The target was the phage terminase ATPase subunit from Salmonella enterica I, possibly a single domain of it.

Target sequence (residues written without a prefix): MAKYSDELKEAARTLYIKSWTPKDIAQELNIPPRTIYHWADVGKWASLLPVESVENVIARRIDPCC

Starting antibody Fv (heavy chain H: and light chain L:, each numbered sequentially): VH: QVQLQESGPGLVKPSETLSLTCTVSGGSISGGYIYWGWIRQPPGKGLEWIGSISSSGSTNYNPSLKSRVTISVDTSKNQFSLKMNSMTAADTAVYYCARILWLLLPSYGGSFFVKLGYWGQGTLVTVSS VL: QSALTQPPSVSGAPGQRVAISCTGSSANIGAGGSVHWYQQLPRTAPKLLIYGNSNRRSGVPDRFSGSQSGTSASLVITGLQPEDEADYFCQSFDPSSKALVFGTGTKVTVL

Backbone model:
Amino acid sequence: MAKYSDELKEAARTLYIKSWTPKDIAQELNIPPRTIYHWADVGKWASLLPVESVENVIARRIDPCC
Amino acid sequence: QVQLQESGPGLVKPSETLSLTCTVSGGSISGGYIYWGWIRQPPGKGLEWIGSISSSGSTNYNPSLKSRVTISVDTSKNQFSLKMNSMTAADTAVYYCARILWLLLPSYGGSFFVKLGYWGQGTLVTVSS
Amino acid sequence: QSALTQPPSVSGAPGQRVAISCTGSSANIGAGGSVHWYQQLPRTAPKLLIYGNSNRRSGVPDRFSGSQSGTSASLVITGLQPEDEADYFCQSFDPSSKALVFGTGTKVTVL
Repeated sequence: MAKYSDELKEAARTLYIKSWTPKDIAQELNIPPRTIYHWADVGKWASLLPVESVENVIARRIDPCC
Repeated sequence: QVQLQESGPGLVKPSETLSLTCTVSGGSISGGYIYWGWIRQPPGKGLEWIGSISSSGSTNYNPSLKSRVTISVDTSKNQFSLKMNSMTAADTAVYYCARILWLLLPSYGGSFFVKLGYWGQGTLVTVSS
Repeated sequence: QSALTQPPSVSGAPGQRVAISCTGSSANIGAGGSVHWYQQLPRTAPKLLIYGNSNRRSGVPDRFSGSQSGTSASLVITGLQPEDEADYFCQSFDPSSKALVFGTGTKVTVL
């Protein structure tokens, strides 16, 4: 299976910074949610959010989908 | 998940105004980088983008149609609409509404990622006396 | 606005390879407009097939592939199946006019 393109990964990151949830990003871009969570973790995407949004992301990470 | 449904009259007389509404269900019309578009297709022919609108009311129109097209949004009804004045037989087409993801990706060389992931079923509009 | 140019039709026997070209310009594909492909079965709405030049939408068979180079793009169908008989449209974006640009459309016929 081919890896996802860097363009698609940047699209996911762009949506994440605009406060899209990983599940919504996954559905919009047809990417498994696990991949979005992985990219956000490795790329430290939560550090790019406003303070209030970082707290919301941390709360979601404490109670992950699976 | 997100579903779109066109509604409006299927028959319009020449010189009159077409008015169509698209109802969005299974998701909010509001969303960052989401635009809502109208596309038409004359029978047996290709697709033509008419215009698009964001939930905040920002519009873009096909330059060839701009003088007679107005697109509007009503976030309280989860709907957006098309008005097209001065209809002629050449405007006979299937009219689609669609959900558009509209991204500028600056760190990827400034690429423009503008795709239509969700379409309505389409509604035939015939312009006839 | 300029349409992207596609051949009006292509055909192939089952199992064969067909390719659909999508010729744009420096104003759209050449200006960084990513290419998306839509399949339109008879009497239905278009469906997104390939997006961001080469990414298949979920449920799209891997016999469909997309590519982009310069001001042009291509959709390739290998192992052609009868259910692939449809119209195919490419689409890009012109940033100067802020316009969506569709291809002229290609009818794929399975012989």

None of these binders was made or assayed, so all structures and effects on binding are predictions.

## Variant 1: H:L103→T

As for H:L103→T in CDR-H3, the binder ended up with far worse predicted binding. The leucine had packed against A11 and L15 on a target helix, and the variant gave no reliable pose. Threonine, shorter and more polar, probably could not cover this hydrophobic patch.

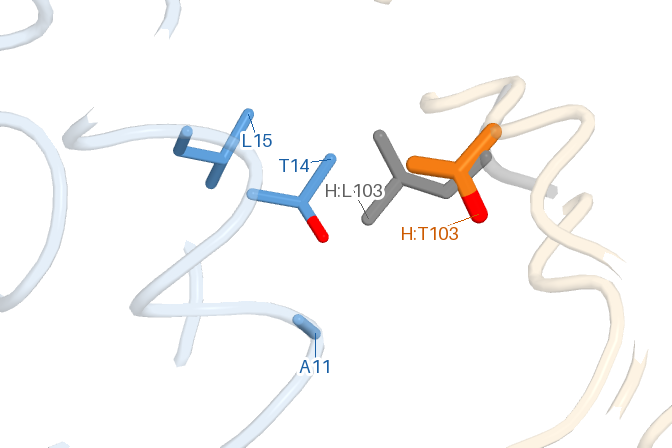
H:L103→T overlaid on the reference pose near A11, T14 and L15, with the old side chain gray, the new one orange and target residues blue. Here and below, any dashes link polar atoms that lie close in one sampled model; a bond that most other predictions lack is treated as absent in the text.

## Variant 2: H:F113→R

With H:F113→R in CDR-H3, the binder was predicted to grip the target far worse. The phenylalanine had lain against E7. Although arginine could in principle pair with that glutamate, no dependable pose emerged, suggesting that this position suited a nonpolar side chain better than a charged one.

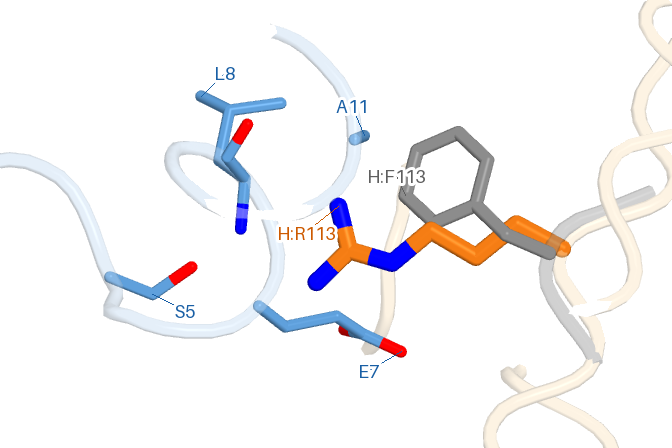
H:F113→R overlaid on the reference pose near S5, E7, L8 and A11.

## Variant 3: H:Y108→D

Swapped into the reference, the CDR-H3 mutation H:Y108→D left predicted binding essentially unaltered. The tyrosine had packed against D6 and E7 and made a backbone hydrogen bond to E10. Aspartate held no lasting contact with this acidic stretch, and H:S107 also lost both hydrogen bonds to E10. These interactions apparently contributed little.

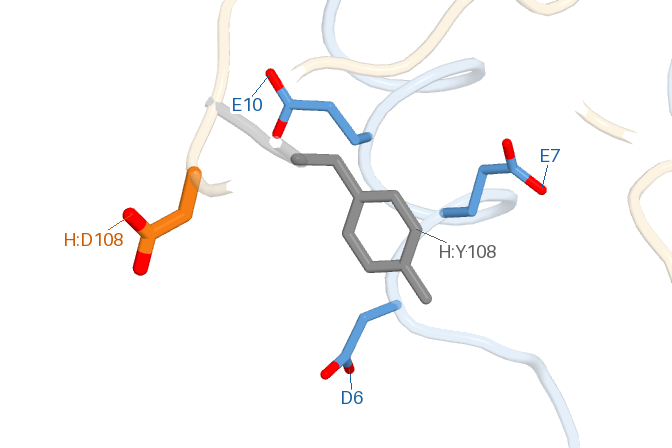
H:Y108→D with D6, E7 and E10.

## Variant 4: H:Y108→M

As for H:Y108→M, the binder was modelled to bind about as well as before. Methionine preserved the packing on D6 and E7, but the backbone hydrogen bonds from this residue and H:S107 to E10 disappeared, as did the bond from H:S111 to E7. The aromatic ring again seemed dispensable.

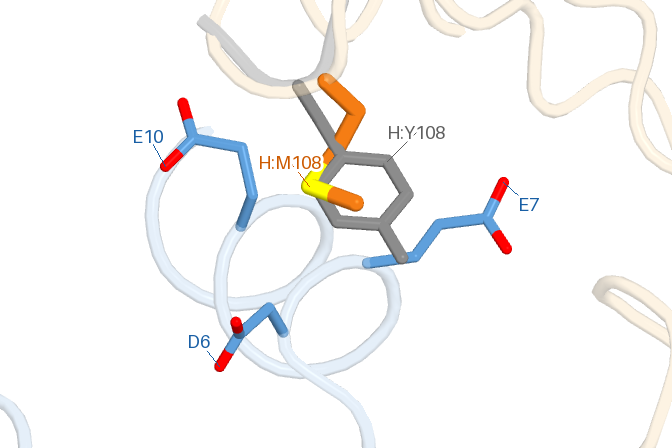
H:Y108→M with D6, E7 and E10.

## Variant 5: H:S107→D

With H:S107→D in CDR-H3, the expected grip on the target stayed about the same. Serine had hydrogen-bonded to E10 through both backbone and side chain, whereas aspartate placed a negative charge beside it. The contacts did not explain why this carried no clear penalty, although solvent exposure could have softened the repulsion.

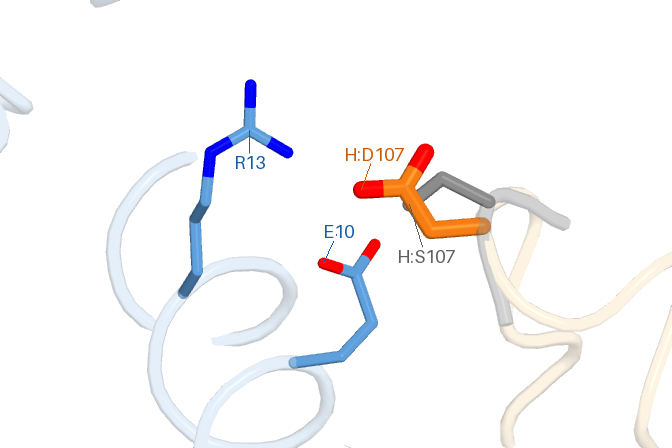
H:S107→D with E10 and R13.

## Variant 6: H:L103→M

Placed in the reference, H:L103→M made no appreciable difference to computed binding. Methionine kept the leucine's contacts with A11 and L15 and also reached T14. A second long, nonpolar side chain thus appeared to serve where threonine had not, though the extra contact brought no advantage.

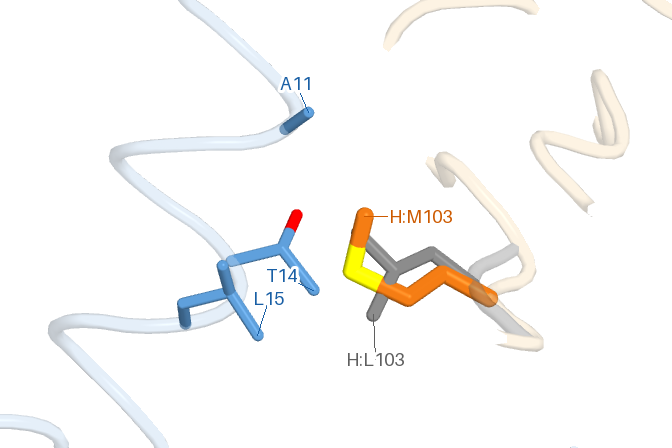
H:L103→M near A11, T14 and L15, with the old binder overlaid on the new pose.

## Variant 7: H:S107→R

For H:S107→R, predicted binding ended up close to that of the reference. The serine's hydrogen bonds to E10 gave way to a salt bridge between arginine and E28, on another target helix. The binder adopted a different pose, so this bridge could not be read as a simple addition to the existing interface.

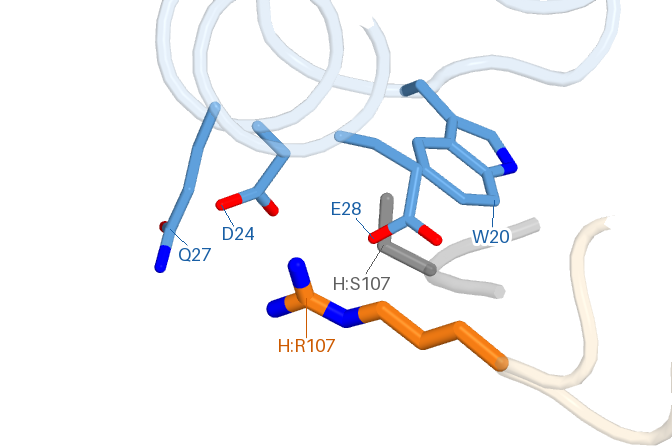
H:S107→R near W20, D24, Q27 and E28, with the old binder overlaid on the new pose.

## Variant 8: L:S34→Q

With L:S34→Q in CDR-L1, the binder was predicted to hold the target about equally well. Serine had hydrogen-bonded to E7, which the longer glutamine only grazed. H:L105, H:Y108 and H:S111 lost their contacts with E7 too, implying that the interface depended little on this glutamate.

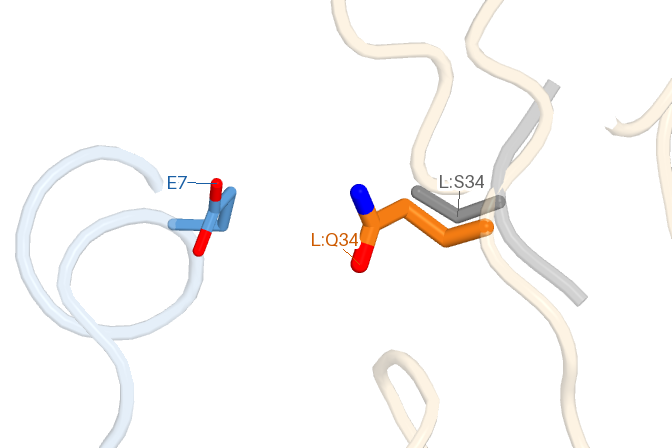
L:S34→Q with E7.

## Variant 9: H:Y33→R

Introduced into the reference, the CDR-H1 mutation H:Y33→R did not noticeably alter modelled binding. Tyrosine had packed against T14, L15 and K18. Arginine retained the last two contacts but brought its positive charge close to K18. Exchanging one bulky side chain for another was tolerated, which suggested that the ring was not an anchor.

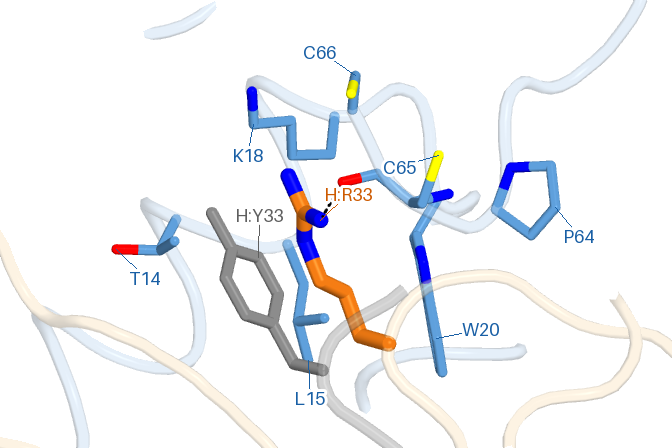
H:Y33→R with T14, L15, K18 and W20 among the surrounding target residues.

## Variant 10: H:L104→N

As for H:L104→N in CDR-H3, the binder ended up with better predicted binding, and this variant became the reference. Neither side chain touched the target consistently, and H:Y108 lost its packing on E7, so the contacts did not account for the gain. A polar residue may have better suited the loop's conformation or exposure at this position.

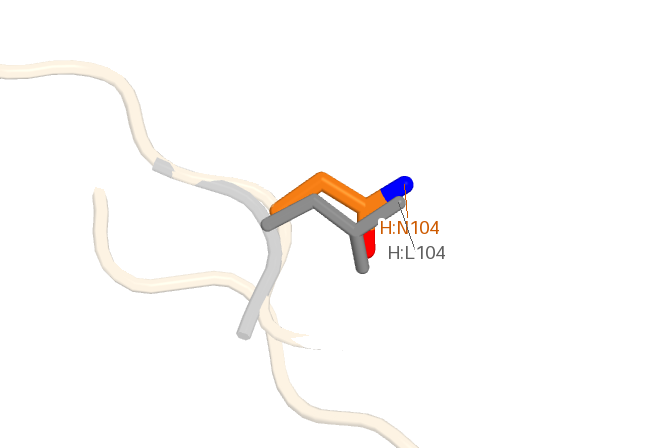
H:L104→N with the old binder overlaid on the new pose and no target residue close enough to be drawn.

## Variant 11: H:S107→Y

With H:S107→Y, the computed grip matched that of the new reference. Tyrosine kept the backbone hydrogen bond to E10 and replaced the side-chain bond with packing on the same residue. Acidic, basic and aromatic replacements had now all been neutral, indicating a permissive position.

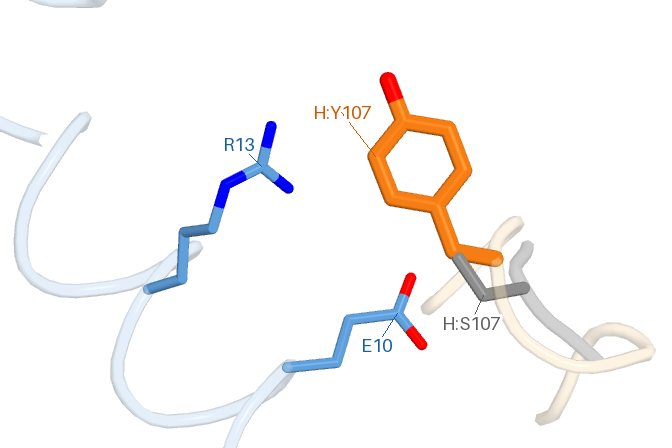
H:S107→Y with E10 and R13.

## Variant 12: H:R99→K

Swapped into the reference, H:R99→K at the base of CDR-H3 impaired predicted binding. Lysine kept the arginine's salt bridge with E28, and L:R57 gained packing and a hydrogen bond with N30, so lost contacts were not the explanation. Arginine's longer reach and flat guanidinium group may have engaged the carboxylate, or supported the loop, better than a lysine amine.

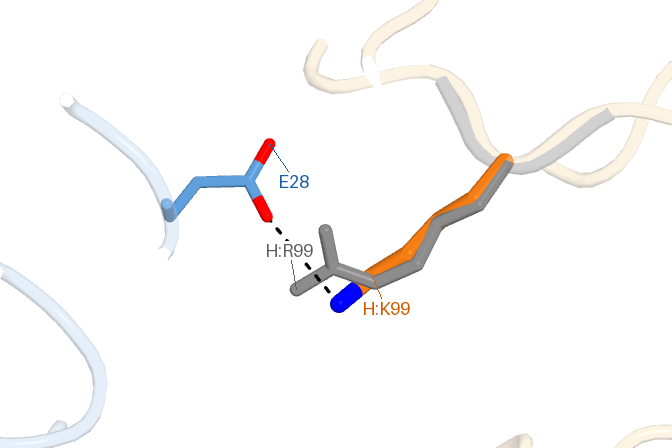
H:R99→K near E28, with the old binder overlaid on the new pose.

## Variant 13: H:Y33→G

As for H:Y33→G, the binder was predicted to bind far better, and the mutation was carried into the reference. The tyrosine's packing on T14, L15 and K18 shrank to a glancing contact with K18. However, H:L103 now packed on K18, and the framework residue H:Q1 regained a hydrogen bond to Q27 seen in the starting design. Removing bulk, which arginine had not done, may have let CDR-H3 settle against the helix, and glycine's backbone freedom could also have helped.

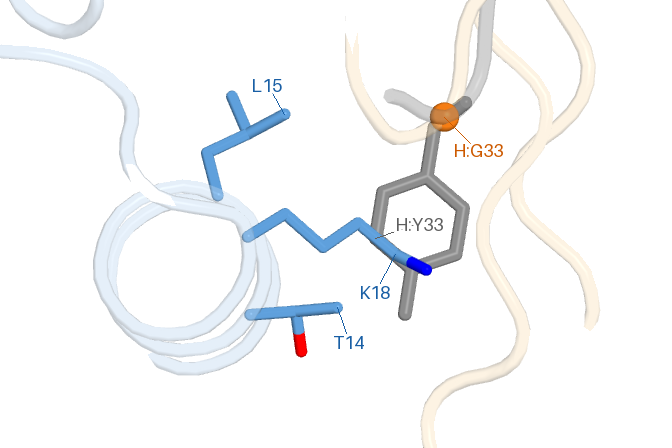
H:Y33→G with T14, L15 and K18.

## Variant 14: H:F113→L

With H:F113→L, the binder was expected to grip the target better, and this variant replaced the reference. The phenylalanine had by this stage packed on L29 rather than E7. Leucine only brushed A11, while the framework residue L:Y51 recovered its packing on L8. The smaller side chain plausibly made room for that contact while, unlike arginine, keeping the region nonpolar.

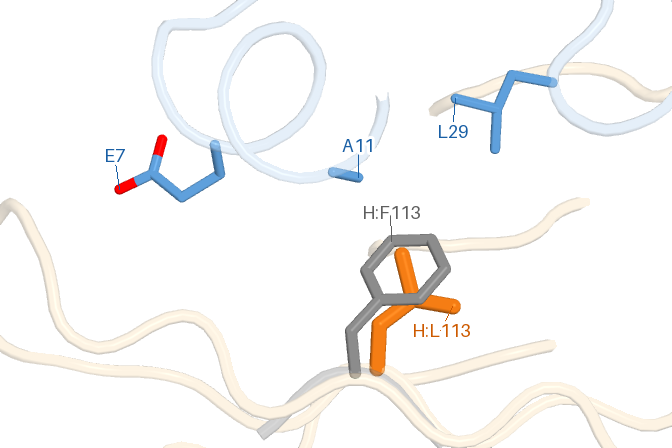
H:F113→L with E7, A11 and L29.

## Variant 15: H:K115→Y

Made in the reference, the CDR-H3 mutation H:K115→Y left modelled binding about where it was. The lysine's salt bridge with E28 became a hydrogen bond from tyrosine. A neutral donor apparently sufficed here, perhaps because H:R99 already supplied a countercharge.

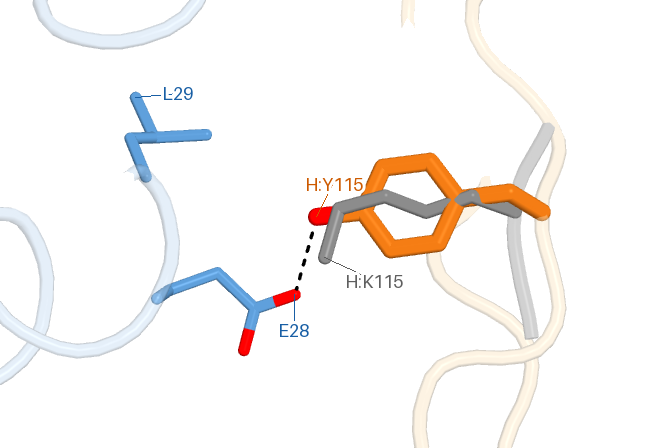
H:K115→Y with E28 and L29.

## Variant 16: H:L103→A

For H:L103→A, predicted binding ended up far worse. Leucine had spanned A11, L15 and K18, whereas alanine made only marginal contact with T14. A new backbone hydrogen bond from H:N104 to T14 did not compensate. Together with the threonine and methionine variants, this pointed to a need for a long hydrophobic side chain.

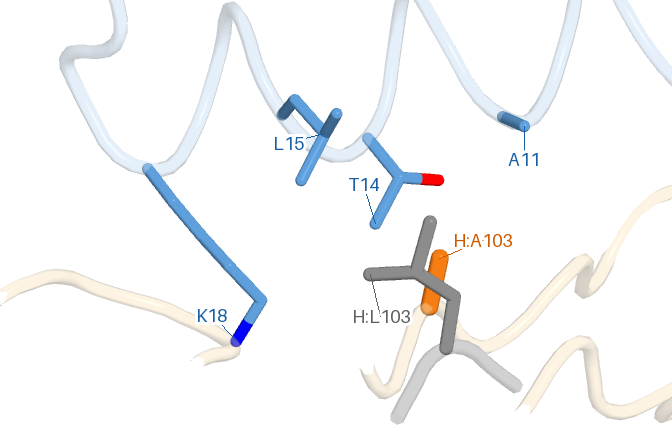
H:L103→A with A11, T14, L15 and K18.

## Variant 17: L:A99→R

With L:A99→R in CDR-L3, the predicted grip was about the same. Neither alanine nor arginine made a persistent contact with the target. The added positive charge presumably lay too far from the acidic residues to matter.

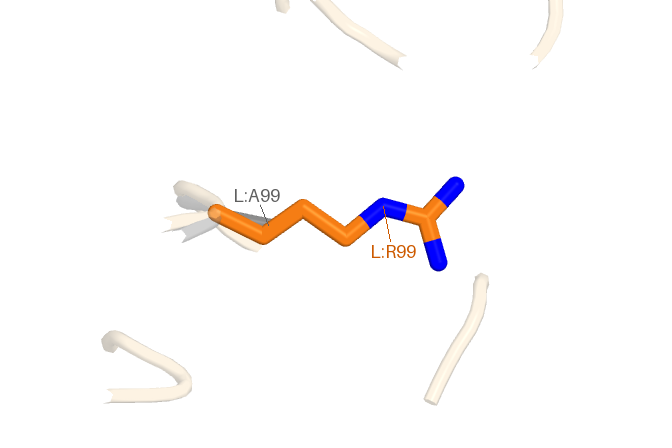
L:A99→R, with no target residue close enough to be drawn.

## Variant 18: H:R99→M

Swapped into the reference, H:R99→M severely impaired computed binding. Methionine offered a long side chain but no charge to reproduce the salt bridge with E28, and the variant could not be placed on the target with confidence. Given the milder loss with lysine, both the positive charge and arginine's geometry appeared to matter.

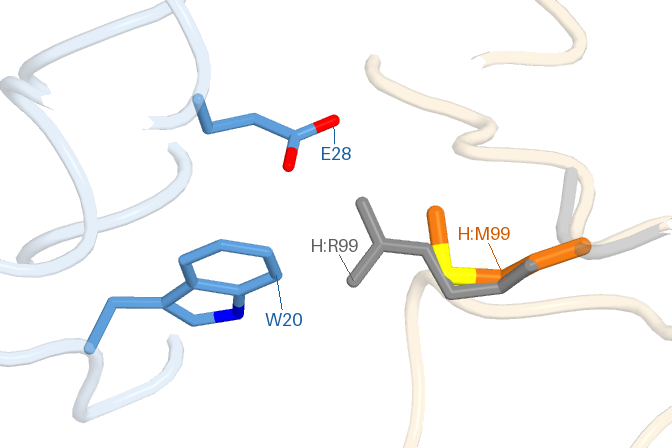
H:R99→M overlaid on the reference pose near W20 and E28.

## Final design and target preferences

The best design was variant 14, which combined H:L104→N, H:Y33→G and H:F113→L. It was predicted to bind far better than the starting Fv, with a confidently modelled interface.

Final sequence: VH: QVQLQESGPGLVKPSETLSLTCTVSGGSISGGGIYWGWIRQPPGKGLEWIGSISSSGSTNYNPSLKSRVTISVDTSKNQFSLKMNSMTAADTAVYYCARILWLNLPSYGGSFLVKLGYWGQGTLVTVSS VL: QSALTQPPSVSGAPGQRVAISCTGSSANIGAGGSVHWYQQLPRTAPKLLIYGNSNRRSGVPDRFSGSQSGTSASLVITGLQPEDEADYFCQSFDPSSKALVFGTGTKVTVL

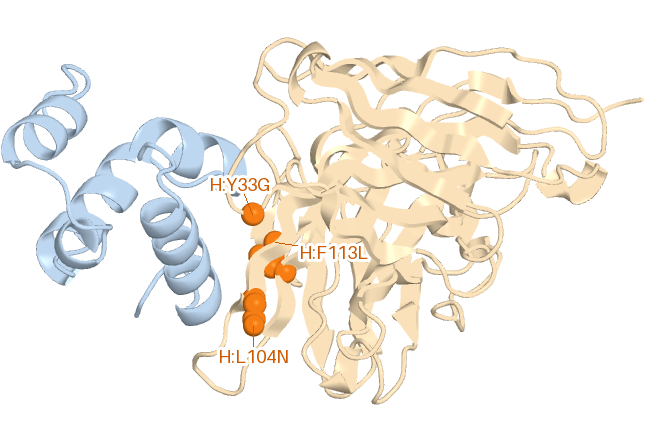
The whole final complex, with the target pale blue, the binder pale orange and the side chains that differ from the start as orange spheres.

The predictions favored two anchors: a long hydrophobic side chain, leucine or methionine, at H:103 against A11 and L15, and arginine at H:99 paired with E28. H:K115 made a second salt bridge with E28, although a hydrogen-bonding tyrosine did about as well.

Several supporting positions were never varied, so their importance could only be inferred from the model. H:L101 packed on L15, W20 and E28, and H:L105 on E10 and A11. H:I34 and the backbone of H:G32 engaged W20. L:Y51 lay against L8 and L29 and hydrogen-bonded to the L29 backbone, while L:N55 packed on L8 and the L:R56 backbone bonded to N30.

Around the anchors, the predictions favored less bulk, with glycine at H:33 and leucine at H:113, along with asparagine at the non-contacting H:104. None of these gains came from a stronger direct contact by the mutated residue. Mutations at H:107, H:108 and L:34, facing the acidic D6, E7 and E10, made little difference. The changes to avoid, on these predictions, were a short side chain at H:103, arginine at H:113, and replacement of H:R99, even by lysine.